Researcher: The target is the Prs ADP-ribosylating antitoxin from Sphingobium sp.

Target sequence: MSELETGARKAQGKGTPPFAYKALYRASPVDRIGVIKKGVAASDLKRFIAALHVDQKVMFDALNLKTATVNKKAANNQPLSTEDSERVLGLAKLVGQLEDMVEESGETDGFDAPEWLSSWLRQPLPALGGVNPIDLLDTMEGQAVVSRALAQIQSGAFA

Starting minibinder: MSEEEKEKEALKEFKEGAREVYKKKFVEFLKGPPGFVDKFYKELAEEILKLIEESPGLRKEFAEELKKKLEEANKKGDTQKIIDIFQELFKQ

Structure prediction before any mutation:
């Protein structure tokens, strides 16, 4: 039983997230394009997926990522392709969208945006005809649909 | 103040109250178990139905039509219809 594992995780669990989610969401399109073209470090992707508290295989499939490719690039400290980076950063942007929604609600302390979002992504949504949003993440068009569905929940709260 | 002006003011007050109810339920939704969107809209509809009963200055036809739409959608568990009703209600 490991107090060291529990203590170390608590100390590091509040550390710097793999991406600046809210900043990514709020960034200009030109700034986001620059980050996408620079590419996501495969190691940052792995940390991001771990933060979602979902099986890695499930999330790689959802983002149309090949496990062998990601693992090889992580081992070699290489970035993902621009195309793969765009889908990954698009999901990180959705986390940032949720963080922004929570901040606007005034209730920010202790909210685990990656974990909340990953659970929501796996639920069928009436606004999508019962489709799970996670099944739409493999295209940028699908991610736009998911972003709109997420925003719709908040829409009646603002005048 | 004309009857029409009284009804317009009552509608304004009702919409403001409905937005406050929505905000409160949305905060509760974010704090609750993730992803229970159907429960969020069901509870929101129930609170708005109570607000209608507490808003006696509303135009009778408006209040009755809104109540009927919300009750029917809620009974059927038709979350998308509830969403559509709220989108129309908060349309500026």
């Amino acid at each position: 039983m490991s107090e060291l594992e529990t203590g170390a995780r608590k100390a590091q669990g509040k550390g710097t997230p793999p991406f600046a989610y809210k900043a990514l969401y709020r960034a200009s399109p030109v700034d986001r394009i620059g980050v996408i073209k620079k590419g996501v470090a495969a190691s940052d992707l792995k940390r991001f997926i771990a933060a979602l508290h979902v099986d890695q295989k499930v999330m790689f499939d959802a983002l149309n990522l090949k496990t062998a490719t990601v693992n090889k690039k992580a081992a070699n400290n290489q970035p993902l392709s621009t195309e793969d980076s765009e889908r990954v950063l698009g999901l990180a942007k959705l986390v940032g969208q949720l963080e922004d929604m929570v901040e606007e609600s005034g209730e920010t302390d202790g909210f685990d945006a990656p974990e909340w979002l990953s659970s929501w992504l796996r639920q069928p949504l009436p606004a999508l005809g019962g489709v799970n949003p996670i099944d739409l993440l493999d295209t940028m068009e699908g991610q736009a649909v998911v972003s709109r569905a997420l925003a719709q929940i908040q829409s009646g709260a603002f005048a | 103040m004309s009857e029409e002006e009284k009804e317009k003011e009552a509608l304004k007050e009702f919409k403001e109250g409905a937005r406050e109810v929505y905000k409160k339920k949305f905060v509760e939704f974010l704090k609750g178990p993730p992803g229970f969107v159907d429960k969020f809209y069901k509870e929101l509809a129930e609170e708005i139905l109570k607000l209608i009963e507490e808003s006696p200055g509303l135009r009778k036809e408006f209040a009755e039509e809104l109540k009927k739409k919300l009750e029917e959608a809620n009974k059927k568990g038709d979350t998308q219809k509830i969403i559509d009703i709220f989108q129309e209600l908060f349309k500026q």

Modeller: All structures and binding changes here are computed predictions, not laboratory measurements.

Researcher: The first candidate changes binder Arg19 to Val, Asp38 to Met, Thr79 to Ile and Gln80 to Glu. The first two only graze the target, Thr79 rests on target Pro126, and Gln80 hydrogen-bonds to target Ala127's backbone. What happens?

Modeller: The set is predicted to be deleterious. No reliable pose emerges, and no single substitution can be blamed.

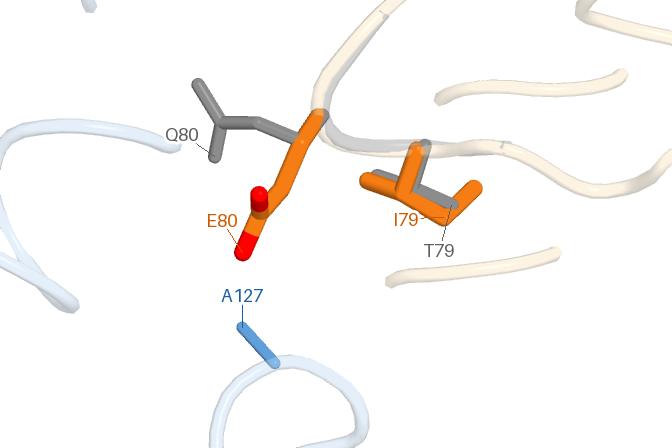
Gln80 to Glu and Thr79 to Ile, overlaid with old side chains gray, new ones orange and target Ala127 blue. Dashes in these pictures mark polar contacts in a single prediction; the text goes by what most predictions agree on, which may be fewer bonds.

Researcher: What about Val37 to Glu, where the starting binder's second helix touches target Leu125?

Modeller: It is predicted to be slightly helpful, giving the current lead. Glu37 hydrogen-bonds to target Trp120 and contacts Pro126 and Ile153, while binder Gly32 gains a backbone hydrogen bond to target Trp116. The carboxylate probably suits Trp120's ring NH.

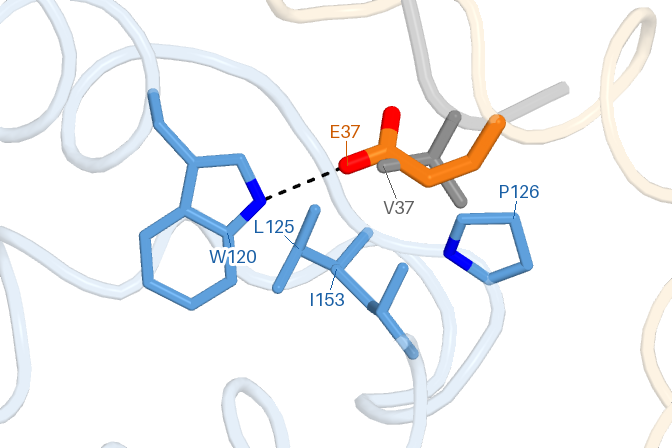
Val37 to Glu, with target Trp120, Leu125, Pro126 and Ile153.

Researcher: And Phe90 to Lys, in the fourth helix? The ring lies against target Gly156.

Modeller: That is predicted to weaken binding. Lysine meets target Ala157 instead, and the first helix rearranges its contacts around target Phe158. A flat ring may cover glycine better than a flexible, charged chain.

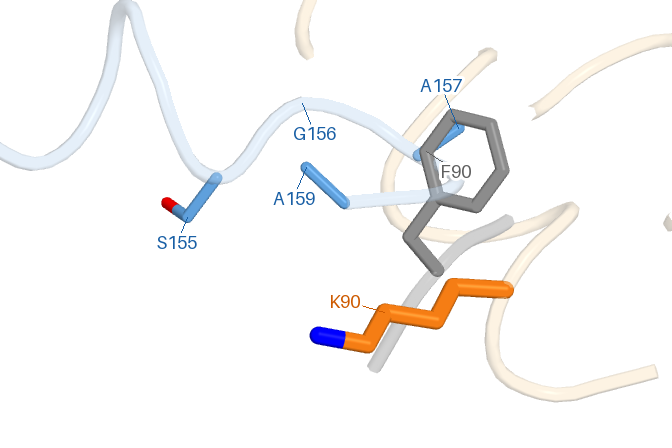
Phe90 to Lys, with target Gly156 and Ala157.

Researcher: Binder Tyr41, in the second helix, only brushes target Gln152 and Ile153. How does Tyr41 to Trp fare?

Modeller: It gives a poorer predicted binder. Tryptophan still hardly reaches them, and binder Tyr22's hydrogen bond moves from the backbone of target Ile153 to that of Gln152. Here the bulk seems to shift neighbours without adding packing.

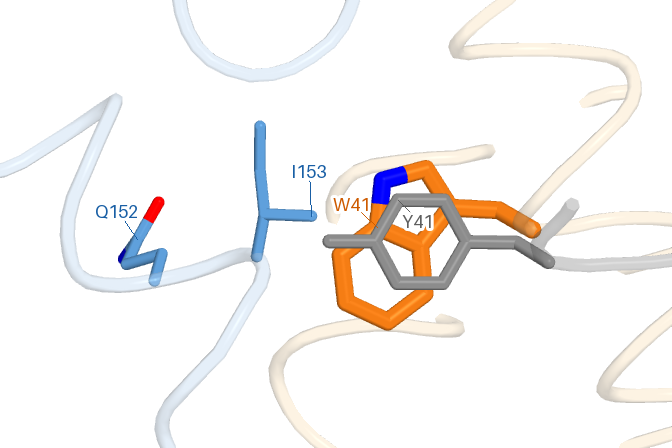
Tyr41 to Trp, with target Gln152 and Ile153.

Researcher: What of Tyr22 to His, in the first helix? Besides bonding to target Ile153, tyrosine leans on Gly156 and Ala157.

Modeller: The substitution is predicted to be neutral, so tyrosine stays. Histidine hydrogen-bonds to the backbone of target Ile153 and Gln154 and touches Ser155 and Gly156, suggesting either polar ring can serve.

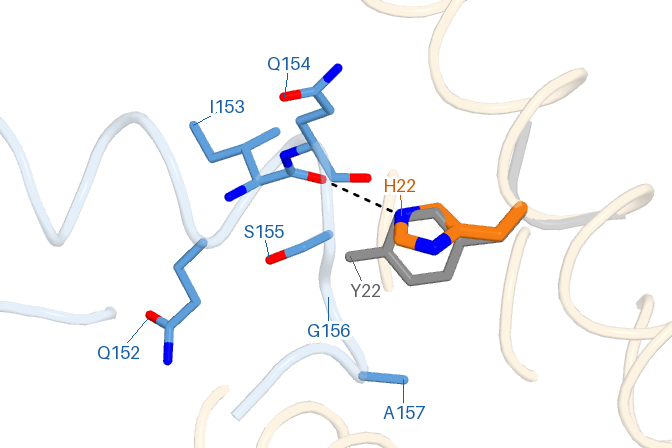
Tyr22 to His, with target Gln152 through Ala157.

Researcher: Next is Gly32 to Leu, in the binder loop whose backbone bonds to target Trp116.

Modeller: It is predicted to be very harmful. That bond survives, but binder Lys31 loses its salt bridge to target Glu107, and binder Lys23 and Phe26 leave target Phe158. Glycine may allow a turn that leucine strains.

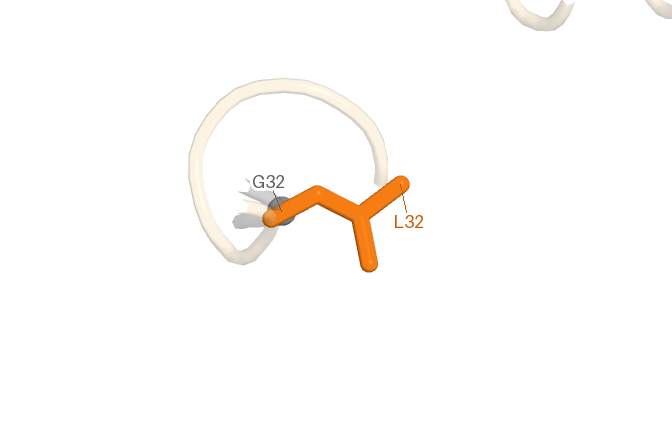
Gly32 to Leu in the binder loop.

Researcher: Suppose Glu37 to Val comes with Pro56 to Tyr, Asn74 to Gln and Thr79 to Asn. Glu37 bonds to target Trp120, Thr79 touches target Pro126, and the others lack steady contacts.

Modeller: Predicted binding is much weaker, with no dependable pose. Losing the Trp120 bond may contribute, but the starting design accommodates valine, so the other substitutions probably matter too.

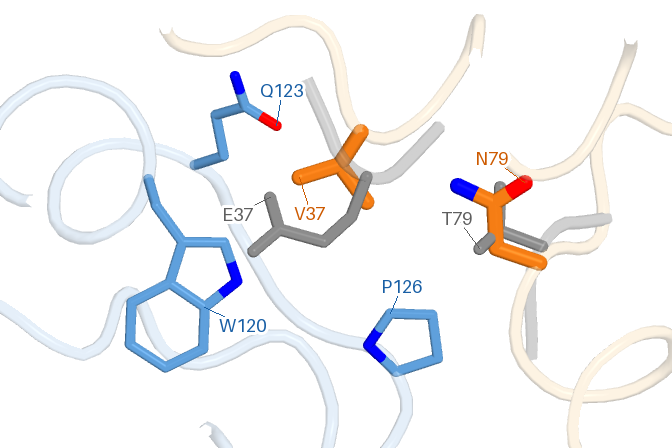
Glu37 to Val and Thr79 to Asn, overlaid, with target Trp120, Gln123 and Pro126.

Researcher: Another candidate combines Val27 to Lys, Tyr41 to Trp, Gln80 to Ala and Gln87 to Glu. Val27 contacts target Ser105 and Glu107. Tyr41 and Gln87 skim target Gln152, and Gln80 now skims target Pro126 and Ala127.

Modeller: Together they are predicted to be slightly beneficial, and all enter the current lead. Lys27 keeps the Ser105 contact and Ala80 remains peripheral. Trp41 now settles against target Gln152 and Ile153, and Glu87 hydrogen-bonds to Gln152. Since Trp41 alone is unfavourable, its effect may depend on its neighbours, but no substitution earns individual credit.

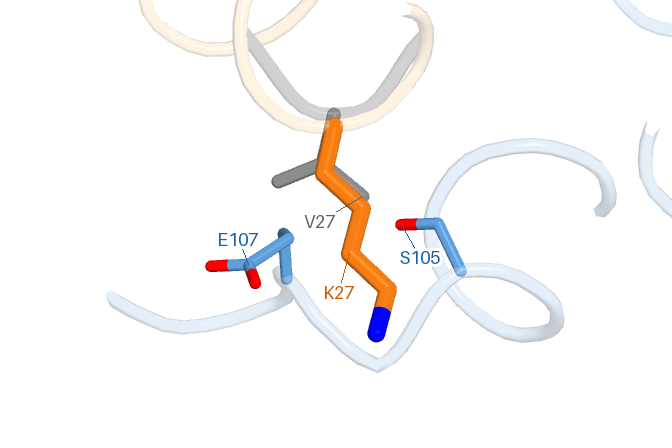
Val27 to Lys, with target Ser105 and Glu107.

Researcher: How about Phe26 to Leu? This first-helix ring touches target Met101, Ser105, Ile153, Gln154 and Phe158.

Modeller: The result is a poorer predicted binder. Of those partners, leucine retains only Met101 and Gln154, so it is probably too small to span the patch.

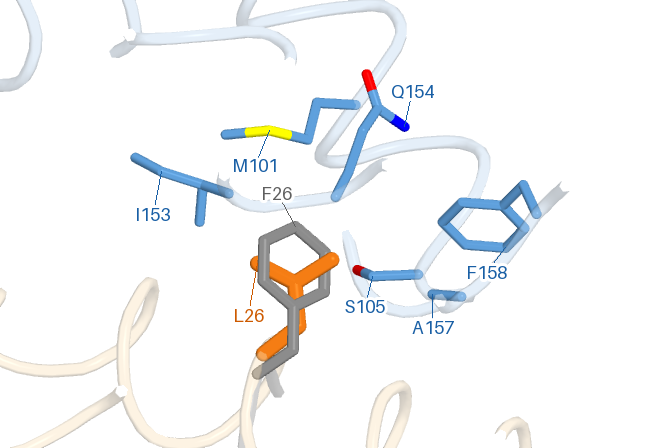
Phe26 to Leu, with target Met101, Ser105, Ile153, Gln154 and Phe158.

Researcher: Consider Tyr22 to Asn, Lys23 to Phe, Pro34 to Lys and Trp41 to Phe. Tyr22 and Trp41 engage target Gln152 and Ile153, Lys23 meets target Ala157 and Phe158, and the loop's Pro34 sits against target Trp116, Ser119 and Trp120.

Modeller: This is predicted to weaken binding greatly, and the pose becomes uncertain. Shrinking two aromatic residues and replacing a rigid proline could remove several supports at once.

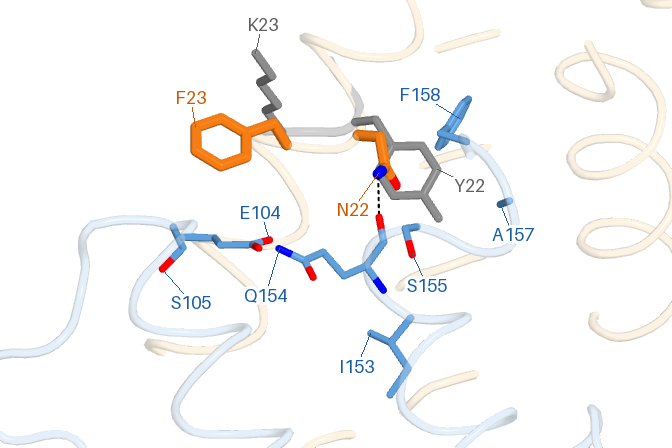
Tyr22 to Asn and Lys23 to Phe, with target Ile153, Ala157 and Phe158.

Researcher: And Lys23 to Tyr, Lys27 to Tyr, Pro34 to Tyr and Ala80 to Trp? Lys23 and Pro34 have those same partners, Lys27 touches target Ser105, and Ala80 grazes target Pro126.

Modeller: That candidate is a far poorer predicted binder, without a trustworthy pose. The large rings may crowd the interface. Both this set and the previous one replace Pro34, but neither isolates it.

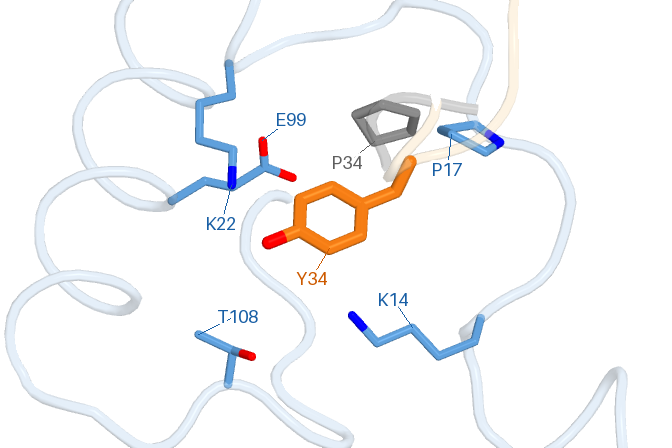
Pro34 to Tyr, overlaid, with target Lys14, Pro17, Lys22, Glu99 and Thr108.

Researcher: What does Leu30 to Met do, where the first helix meets target Val102?

Modeller: It is predicted to strengthen binding and joins the current lead. Methionine lies against target Phe111 and Trp116 instead. Its longer, flexible chain and polarizable sulfur probably suit those aromatic rings.

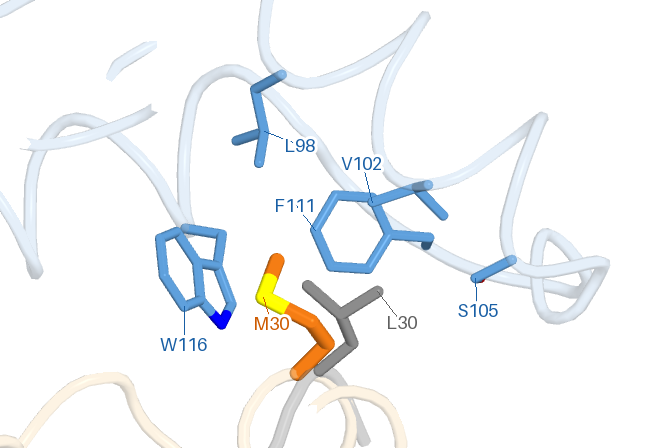
Leu30 to Met, with target Val102, Phe111 and Trp116.

Researcher: Binder Phe86, in the fourth helix, has no consistent target contact. What about Phe86 to Tyr?

Modeller: It is predicted to be strongly deleterious, leaving no reliable pose. The contacts don't explain this, though the hydroxyl might disturb the binder's own packing.

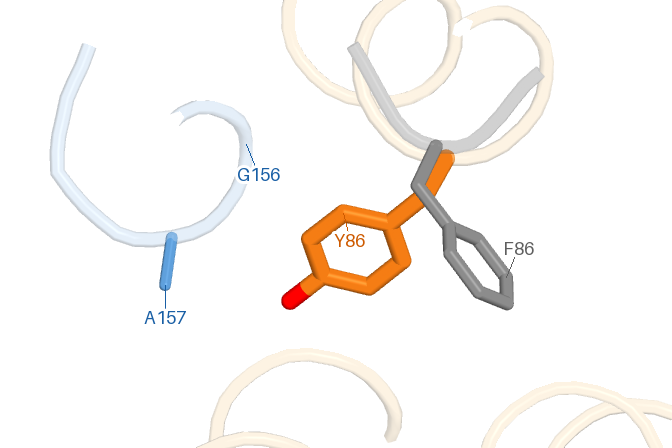
Phe86 to Tyr, overlaid, with target Gly156 and Ala157.

Researcher: Its neighbour Glu87 hydrogen-bonds to target Gln152. How does Glu87 to Ile fare?

Modeller: Predicted binding falls sharply, and the binder cannot be placed confidently. Isoleucine's side chain cannot hydrogen-bond to that amide, which may be the cause.

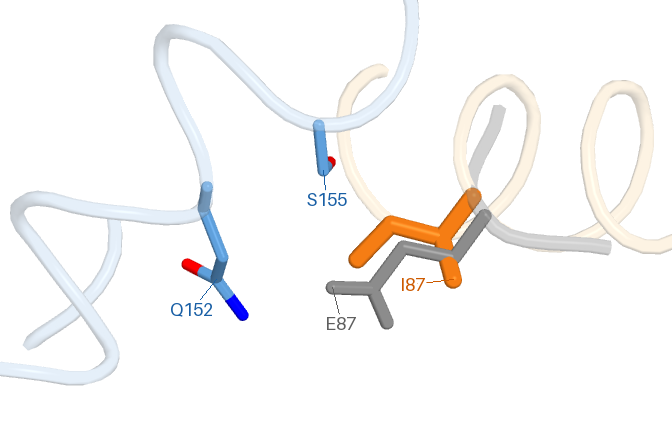
Glu87 to Ile, with target Gln152 and Ser155.

Researcher: And Glu37 to Ile, where glutamate bonds to target Trp120 and touches Pro126 and Ile153?

Modeller: It is predicted to be very harmful, with no settled pose. Valine also lacks that bond yet is only slightly poorer in the starting design, so isoleucine's extra bulk or the changed surroundings may matter.

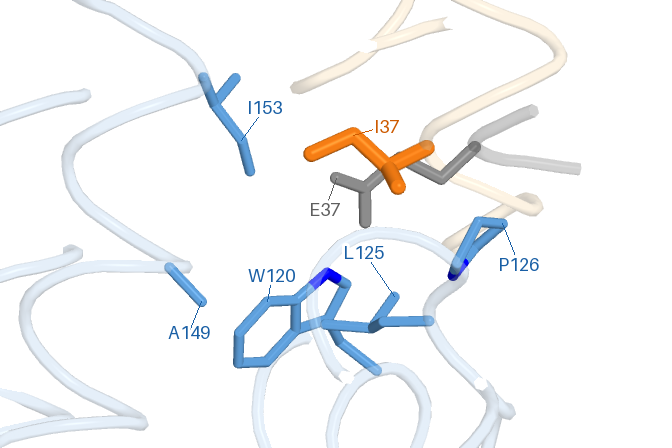
Glu37 to Ile, with target Trp120, Pro126 and Ile153.

Researcher: Which design is best overall?

Modeller: The one carrying Val27 to Lys, Leu30 to Met, Val37 to Glu, Tyr41 to Trp, Gln80 to Ala and Gln87 to Glu. It is a far better predicted binder than the start, with moderate confidence in its interface.

Final sequence: MSEEEKEKEALKEFKEGAREVYKKKFKEFMKGPPGFEDKFWKELAEEILKLIEESPGLRKEFAEELKKKLEEANKKGDTAKIIDIFEELFKQ

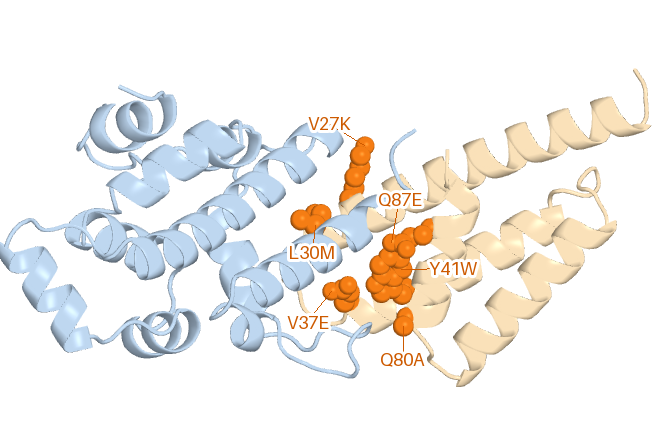
The final complex, with the target pale blue, the binder pale orange and substituted side chains as orange spheres.

Researcher: What does this target want from a binder?

Modeller: The predictions favour hydrophobic packing from the first helix, with Phe26 across target Met101 and Ile153, and Met30 against target Phe111 and Trp116. Around these, they favour hydrogen-bonding side chains: tyrosine or histidine at binder position 22 for the backbone near target Ile153, Glu37 for target Trp120, and Glu87 for target Gln152.

They also favour keeping binder Gly32, Phe86, Phe90 and, less certainly, Pro34. The substitutions they argue against are leucine at 26 or 32, isoleucine at 37 or 87, tyrosine at 86, lysine at 90, and tryptophan at 41 on its own.